User: The target is a phosphopantetheine-binding protein from Streptomycetaceae, and the binder is a 79-residue minibinder. Structures and binding outcomes alike are taken here as reasonable guesses from a structure prediction model, not measured results.
Target sequence: MARQLDVSLFRKVCPDALGASYQESPEPTVHVSTSGNRSGVDIRAAFRRCYGVDVRRVLFVRGLEWPADGWCDQGAALADGSPEAPFEYVYTQPSGPLEQALAKFWEELLEVPEVGASDDFWEHGGDSLGAVETIEFLAQEYGARIGFFDIGDNFTVARLAALVHERSRP
Starting binder sequence: NEYFEILGHVPDPDGEESRYVVEREGEIYEAIHDFNEEVMYVENDDGDILAEVPATGRDPDEVLEEVLDLLYEVLEANQ

Structure prediction before any mutation:
Amino acid sequence: MARQLDVSLFRKVCPDALGASYQESPEPTVHVSTSGNRSGVDIRAAFRRCYGVDVRRVLFVRGLEWPADGWCDQGAALADGSPEAPFEYVYTQPSGPLEQALAKFWEELLEVPEVGASDDFWEHGGDSLGAVETIEFLAQEYGARIGFFDIGDNFTVARLAALVHERSRP
Amino acid sequence: NEYFEILGHVPDPDGEESRYVVEREGEIYEAIHDFNEEVMYVENDDGDILAEVPATGRDPDEVLEEVLDLLYEVLEANQ
Repeated sequence: MARQLDVSLFRKVCPDALGASYQESPEPTVHVSTSGNRSGVDIRAAFRRCYGVDVRRVLFVRGLEWPADGWCDQGAALADGSPEAPFEYVYTQPSGPLEQALAKFWEELLEVPEVGASDDFWEHGGDSLGAVETIEFLAQEYGARIGFFDIGDNFTVARLAALVHERSRP
Repeated sequence: NEYFEILGHVPDPDGEESRYVVEREGEIYEAIHDFNEEVMYVENDDGDILAEVPATGRDPDEVLEEVLDLLYEVLEANQ
């Protein structure tokens, strides 16, 4: 049975959204067209704030327009019909004690809930000071030697956990 | 330091070095205190060593101040 969500709540939080659709099956998925630079993290946060819904996937598609009333219903069709695959955000549950500890550390540091293992630290509002605090945490709690420049382009829980496993003291 | 903001100090779990992460005008540098070679040197993202000073028998806070002053002079000379 599809959930009835009041679209006006989402539209108030995301005024730059040109249209969006929501489907619960096979898993909670949002298709969205936007005129702005919204991340999948932002869309997921909006759905949690407005509806208490844990969105698993966000697909950024072109061509959605708000109907006179309610949600769009063509998001999946537009995604499937596109010559290029749409940009996709997928929430990935932190796995194992290290990823879970890191995600919780970021949730407290950044004051956000439910940090995913592949979420971008910067898209959650992190800054250079927070990045250094993360590296200090890993050195203190896990004995891992990680330099600021070792992180590269992907500052994520999964990337850091992989670095810690690679560089921990035996 | 007068020219750089120190974002943090990351100790080495093996006790062979320690690192200071510093910033000026949006650029990040790492100052590395190598306990075996007894020097402190500064690297940029590309791995270039921009400044180096001896650390033997010196207070690390004083060495850090000196190497960052030297880094500033190097950066200013290259503008």

User: The starting design is the first incumbent. In terms of binding, is the P13F + E30V variant predicted to be an improvement or a regression?

Reply: A regression, and a large one by prediction. In the incumbent, the binder's Pro13, in a loop, packs against the target's Gly143, Arg145 and Arg169. The binder's Glu30, on a strand, packs on the target's Gly147, Phe148 and Phe149, and its side chain hydrogen-bonds to the backbone of Phe148. The variant has no pose trustworthy enough to read new contacts from. Valine's side chain cannot make Glu30's hydrogen bond, which may contribute, but phenylalanine's extra bulk at 13 could matter too. The starting design remains the incumbent.

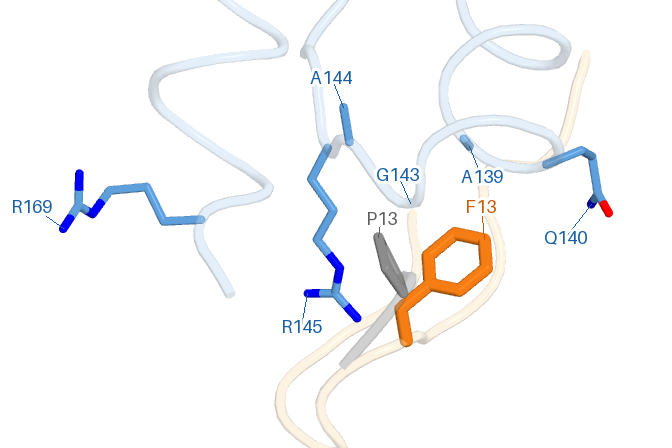
P13F near the target's Gly143, Arg145 and Arg169, with the old side chain gray, the new one orange and the target's residues blue. Throughout, dashed lines are the polar contacts of just the one model drawn; the discussion ignores those that don't recur across predictions.

User: Where is the E27V + I28Y + D45E variant predicted to stand relative to the incumbent?

Reply: Ahead of it, in the model's estimate. The binder's Ile28, on a strand, packs on the target's Phe148 and Phe149. Tyr28 keeps both contacts and adds packing and a hydrogen bond to the target's Ser128. In a loop, Glu45 still packs on Phe149 as Asp45 did, while residue 27 has no steady target contact before or after. The binder's Leu7 loses its packing on Ser128. Tyrosine pairs an aromatic ring with a polar hydroxyl, which plausibly suits a site holding both phenylalanines and a serine, though the three swaps are not separated. All three are carried forward.

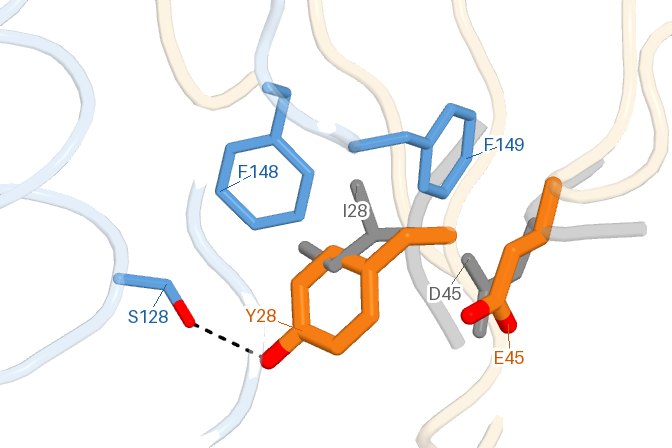
I28Y and D45E beside the target's Ser128, Phe148 and Phe149.

User: In the computational model, does P11T + E16Y + Y28L tighten or loosen the complex?

Reply: It loosens the predicted complex, by a large margin. Leu28 still packs on the target's Phe148 and Phe149 but loses both the packing and the hydrogen bond that Tyr28 made with Ser128. Elsewhere, the binder's Tyr16 gains a hydrogen bond to the target's Arg169, and the binder's Arg19 gains packing on Gly147, while the binder's Asp14 loses its salt bridge with Arg145. Thr11, like Pro11, makes only glancing contact around the target's Ala139. Leucine's lack of a polar group may be part of the cost, but the three swaps are entangled. The incumbent stays.

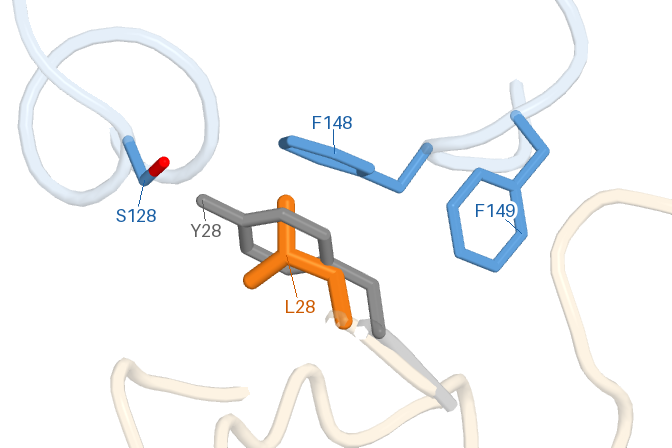
Y28L beside the target's Ser128, Phe148 and Phe149.

User: Suppose someone swapped in D14K + E45P. Would that be a predicted upgrade for binding?

Reply: No, a predicted downgrade. The binder's Asp14, in a loop, forms salt bridges with the target's Arg145 and Arg169; Lys14 keeps only a slight contact with Arg145. Placing a positive charge near two arginines probably repels them. Pro45 still packs on the target's Phe149, as Glu45 did. There are gains as well: the binder's Pro13 reaches Ala144, and its Glu17 packs on Arg145 and forms a salt bridge with it. They don't offset the predicted loss, and the incumbent is unchanged.

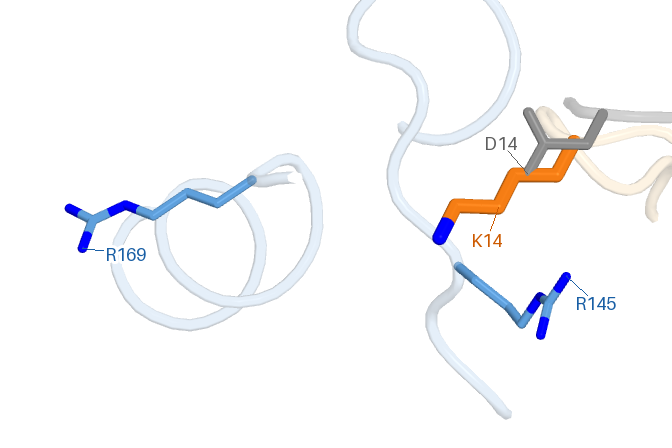
D14K beside the target's Arg145 and Arg169.

User: Is V10A + Y29K likely to be harmful to binding?

Reply: Yes, likely very harmful, according to the prediction. The binder's Val10 sits on a strand and packs on the target's Ile135 and Glu136. Tyr29, on another strand, only grazes the target's Phe149. The variant's pose is too uncertain to show what replaces these contacts. Alanine is smaller than valine, so it may fill the space beside Ile135 less well, but the lysine swap could also contribute. Neither swap is kept.

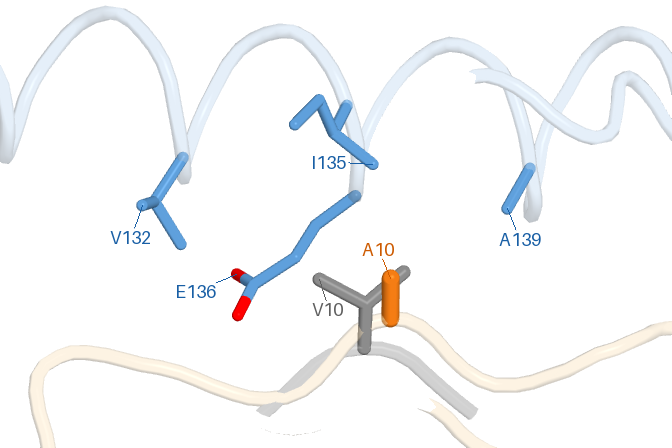
V10A near the target's Val132, Ile135, Glu136 and Ala139.

User: Predicted gain, loss or no change from L7F + P13L + V21I?

Reply: Loss, and a large one in the prediction. In the incumbent, the binder's Leu7 lightly touches the target's Ser128, Leu129 and Val132. Pro13 packs on Ala139 and Gly143, and Val21 packs on Val132 and Phe148. All three replacements are oily, yet the model gives no dependable pose for them. Since each is larger than the residue it replaces or shaped differently, poor fit is a reasonable suspicion, with no way to tell which swap is responsible. The incumbent holds.

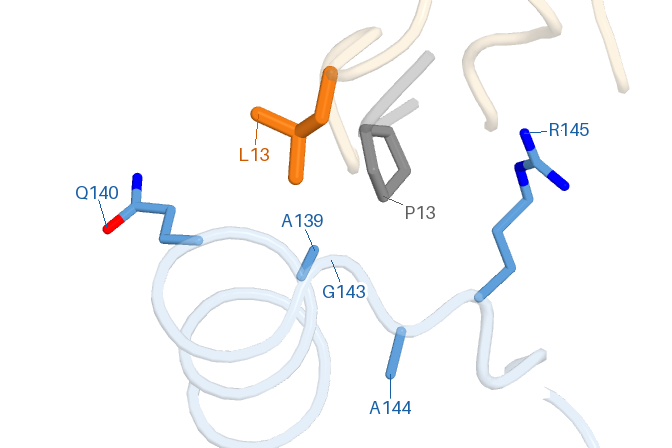
P13L near the target's Ala139, Gly143 and Arg145.

User: In terms of predicted binding, is the E16D + Y29D + E30M variant an improvement or a regression?

Reply: A regression, again predicted to be large. The binder's Glu30 packs on the target's Phe148 and Phe149 while its side chain hydrogen-bonds to the backbone of Phe148. Glu16 and Tyr29 make only slight contacts, with the target's Arg145 and Phe149 respectively. No reliable variant pose is available. Methionine could still offer packing, but it lacks glutamate's charged, strongly hydrogen-bonding group, which may hurt. The other two swaps remain possible causes, and none of the three is adopted.

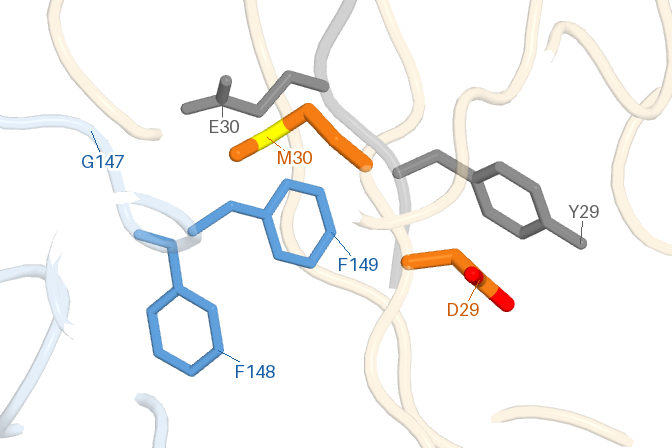
E30M and Y29D near the target's Gly147, Phe148 and Phe149.

User: Would you tell me where the L7I + E17F variant is predicted to stand relative to the incumbent?

Reply: Ahead of it, by prediction. On the binder's first strand, Leu7 has only light contact with the target's Ser128, Leu129 and Val132, whereas Ile7 packs on Ser128. On the next strand, Glu17 has no steady target contact, and Phe17 lightly touches the target's Arg145. Isoleucine is as large as leucine but branches differently, so a better fit in shape is plausible. The gain still belongs to the pair, and both swaps enter the new incumbent.

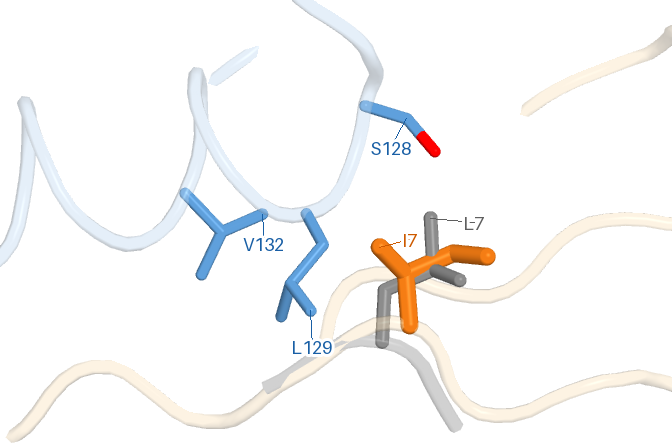
L7I near the target's Ser128, Leu129 and Val132.

User: Does P13E + Y28P tighten or loosen the modelled complex?

Reply: It loosens it greatly, in the prediction. The binder's Pro13 packs on the target's Ala139, Gly143 and Arg145, and Tyr28 packs on Ser128, Phe148 and Phe149. The variant yields no pose worth interpreting. Proline at 28 has neither an aromatic ring nor a hydroxyl, a likely handicap beside those residues. Glutamate at 13 might be expected to attract Arg145, but any such benefit doesn't rescue the pair. The incumbent stays in place.

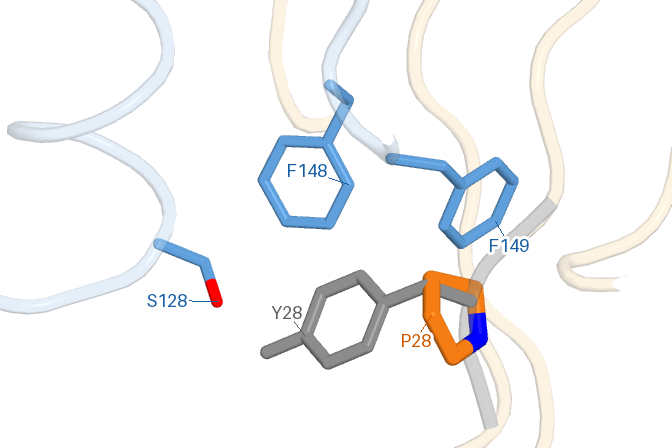
Y28P beside the target's Ser128, Phe148 and Phe149.

User: Suppose someone swapped in I7L + H9W + N44I. Would that be an upgrade for predicted binding?

Reply: No, a large predicted downgrade. The binder's Ile7 packs on the target's Ser128, His9 lightly contacts Val132 and Glu136, and Asn44, in a loop, lightly contacts Phe149. The new arrangement can't be modelled with confidence. Leucine at 7 belonged to earlier incumbents, so it seems unlikely to explain so large a drop alone; tryptophan's bulk at 9 or the loss of polarity at 44 may weigh more. The incumbent is retained.

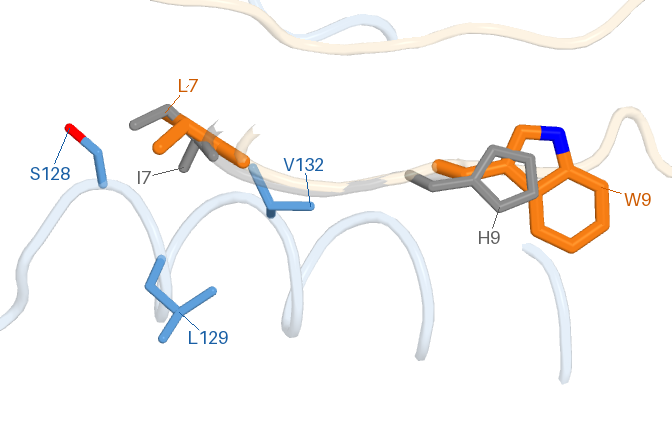
I7L and H9W near the target's Ser128, Leu129 and Val132.

User: Is F17Y + Y29R likely to be harmful to binding?

Reply: Yes, likely harmful, the model suggests. Yet the binder's Tyr17 packs on the target's Arg145, where Phe17 only touched it, and Arg29 keeps the same slight contact with Phe149 that Tyr29 had. The contacts therefore don't explain the predicted loss, and the two swaps can't be judged separately. Phe17 and Tyr29 stay.

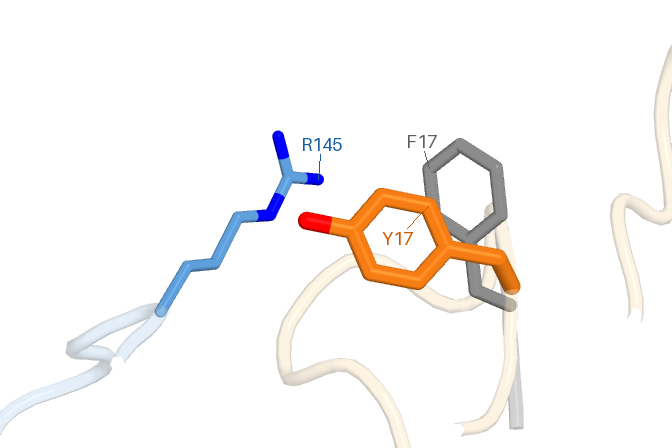
F17Y beside the target's Arg145.

User: Predicted gain, loss or no change from E30K + E43D?

Reply: A large predicted loss. The binder's Glu30 packs on the target's Gly147, Phe148 and Phe149 and hydrogen-bonds through its side chain to the backbone of Phe148. Glu43, on a strand, only brushes Phe149. The variant's own pose is not dependable. Lysine reverses the charge at 30, which may disrupt that arrangement, whereas E43D keeps the charge and shortens the side chain. The incumbent keeps both glutamates.

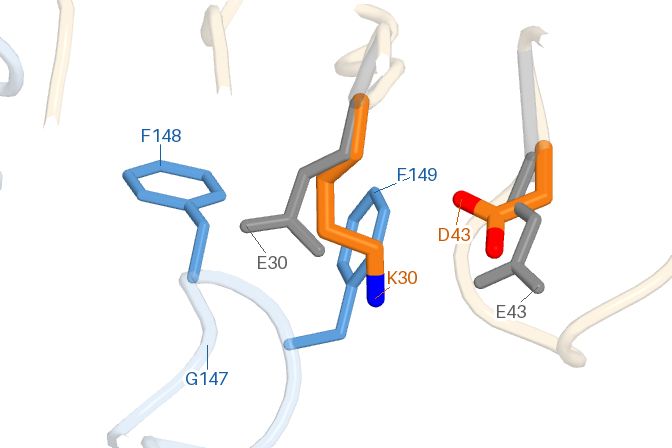
E30K and E43D near the target's Gly147, Phe148 and Phe149, with the variant laid onto the earlier design's pose.

User: In terms of predicted binding, is N44W + E45W an improvement or a regression?

Reply: A regression, and a large one in the model. The binder's Asn44 lightly touches the target's Phe149, and its loop neighbor Glu45 packs on it. Tryptophan could in principle stack on a phenylalanine, but no convincing pose shows that here. Two bulky aromatic side chains in adjacent loop positions may simply be hard to accommodate. Neither is carried forward.

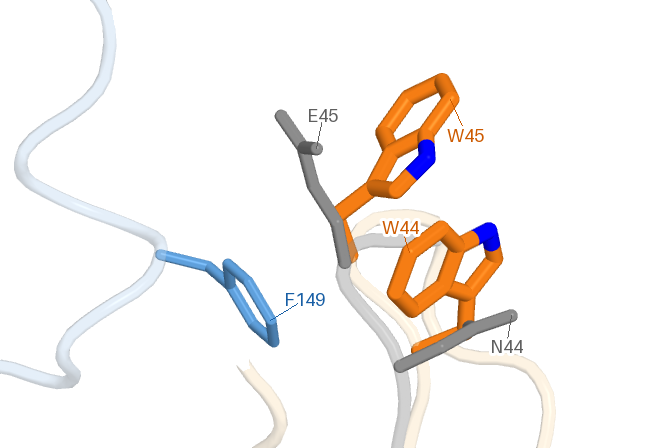
E45W and N44W near the target's Phe149.

User: Where is the D12E + R19S variant predicted to stand relative to the incumbent?

Reply: Behind it, by prediction. In the binder's loop, Glu12 preserves Asp12's salt bridge with the target's Arg145 and adds packing on it. But Asp14 loses its own salt bridge with Arg145, and Pro13 stops packing there. On a strand, Ser19 gives up Arg19's slight contact with the target's Gly147. Glutamate's extra length may disturb the neighboring loop contacts, though the serine swap could also contribute. The incumbent stands.

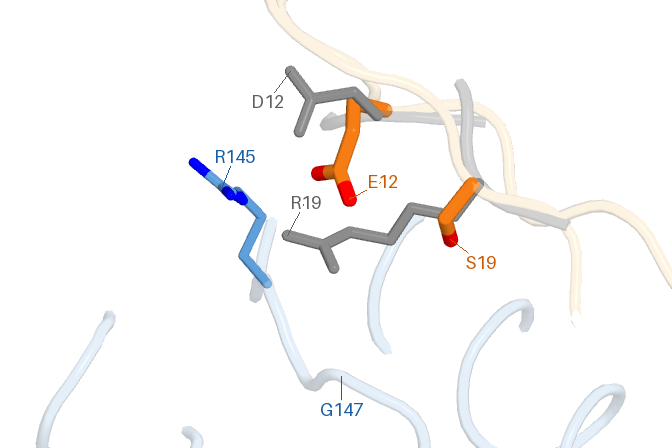
D12E and R19S near the target's Arg145 and Gly147.

User: Does D14N + R19V tighten or loosen the modelled complex?

Reply: It tightens it, according to the prediction. The binder's Asn14 packs on the target's Arg145 in place of Asp14's salt bridge, and Val19 gives up Arg19's slight contact with Gly147. On paper those are losses, so the direct contacts don't account for the predicted gain. Asparagine is neutral, so it at least avoids the repulsion suspected with lysine at 14. Both swaps are carried forward.

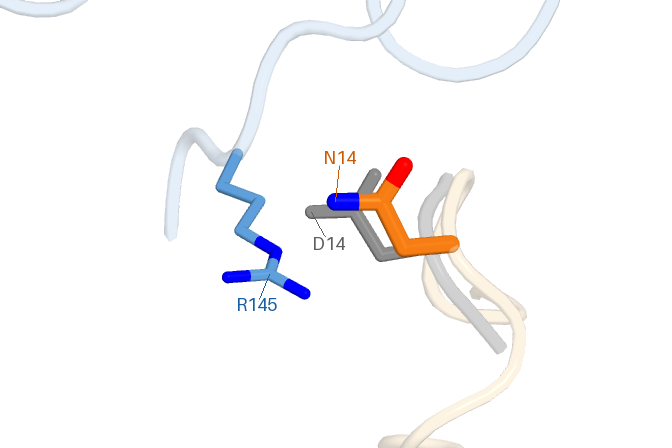
D14N beside the target's Arg145.

User: Which design is best overall, and how does it compare with the start?

Reply: The D14N + R19V variant is the best, and is predicted to be far ahead of the starting design. It also carries L7I, E17F, E27V, I28Y and D45E, and its modelled interface is confident.
Final binder sequence: NEYFEIIGHVPDPNGEFSVYVVEREGVYYEAIHDFNEEVMYVENEDGDILAEVPATGRDPDEVLEEVLDLLYEVLEANQ

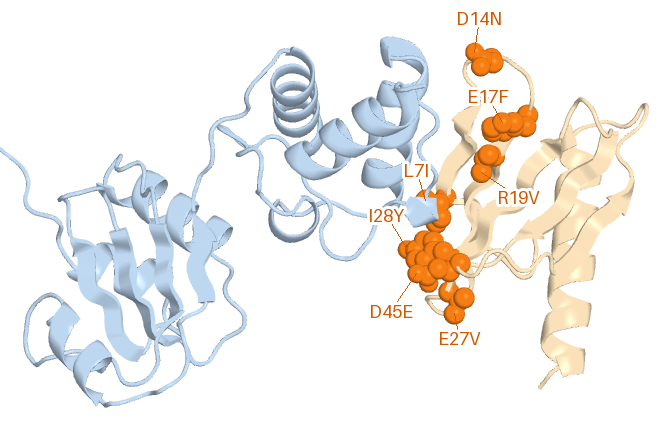
The whole final complex, with the target pale blue, the binder pale orange and the side chains that differ from the start shown as orange spheres.

User: So what does this target want from a binder?

Reply: The predictions favor three cooperating patches. Against the target's Ser128, Phe148 and Phe149, they favor an aromatic side chain with a hydroxyl at 28: tyrosine arrives in a gain, while leucine and proline appear in large losses. Glu30 belongs beside it, hydrogen-bonding to the backbone of Phe148; variants with valine, methionine or lysine there all fall far behind. Glu45 packs on Phe149, and the proline and tryptophan variants fare worse.

Along the target's helices, compact oily side chains are favored: Ile7 by Ser128 and Leu129, Val10 by Ile135, and Val21 by Val132 and Phe148. Phenylalanine at 7, alanine at 10 and isoleucine at 21 occur only in losing combinations.

Around the target's Arg145, the final model has salt bridges from Asp12 and Glu16, with Pro13, Asn14 and Phe17 packing alongside. Pro13 looks worth keeping, since phenylalanine, leucine and glutamate all accompany large losses. At 14, a negative charge seems dispensable, but a positive one is best avoided.

Every variant here combines swaps, so these are preferences, not proven single-residue effects.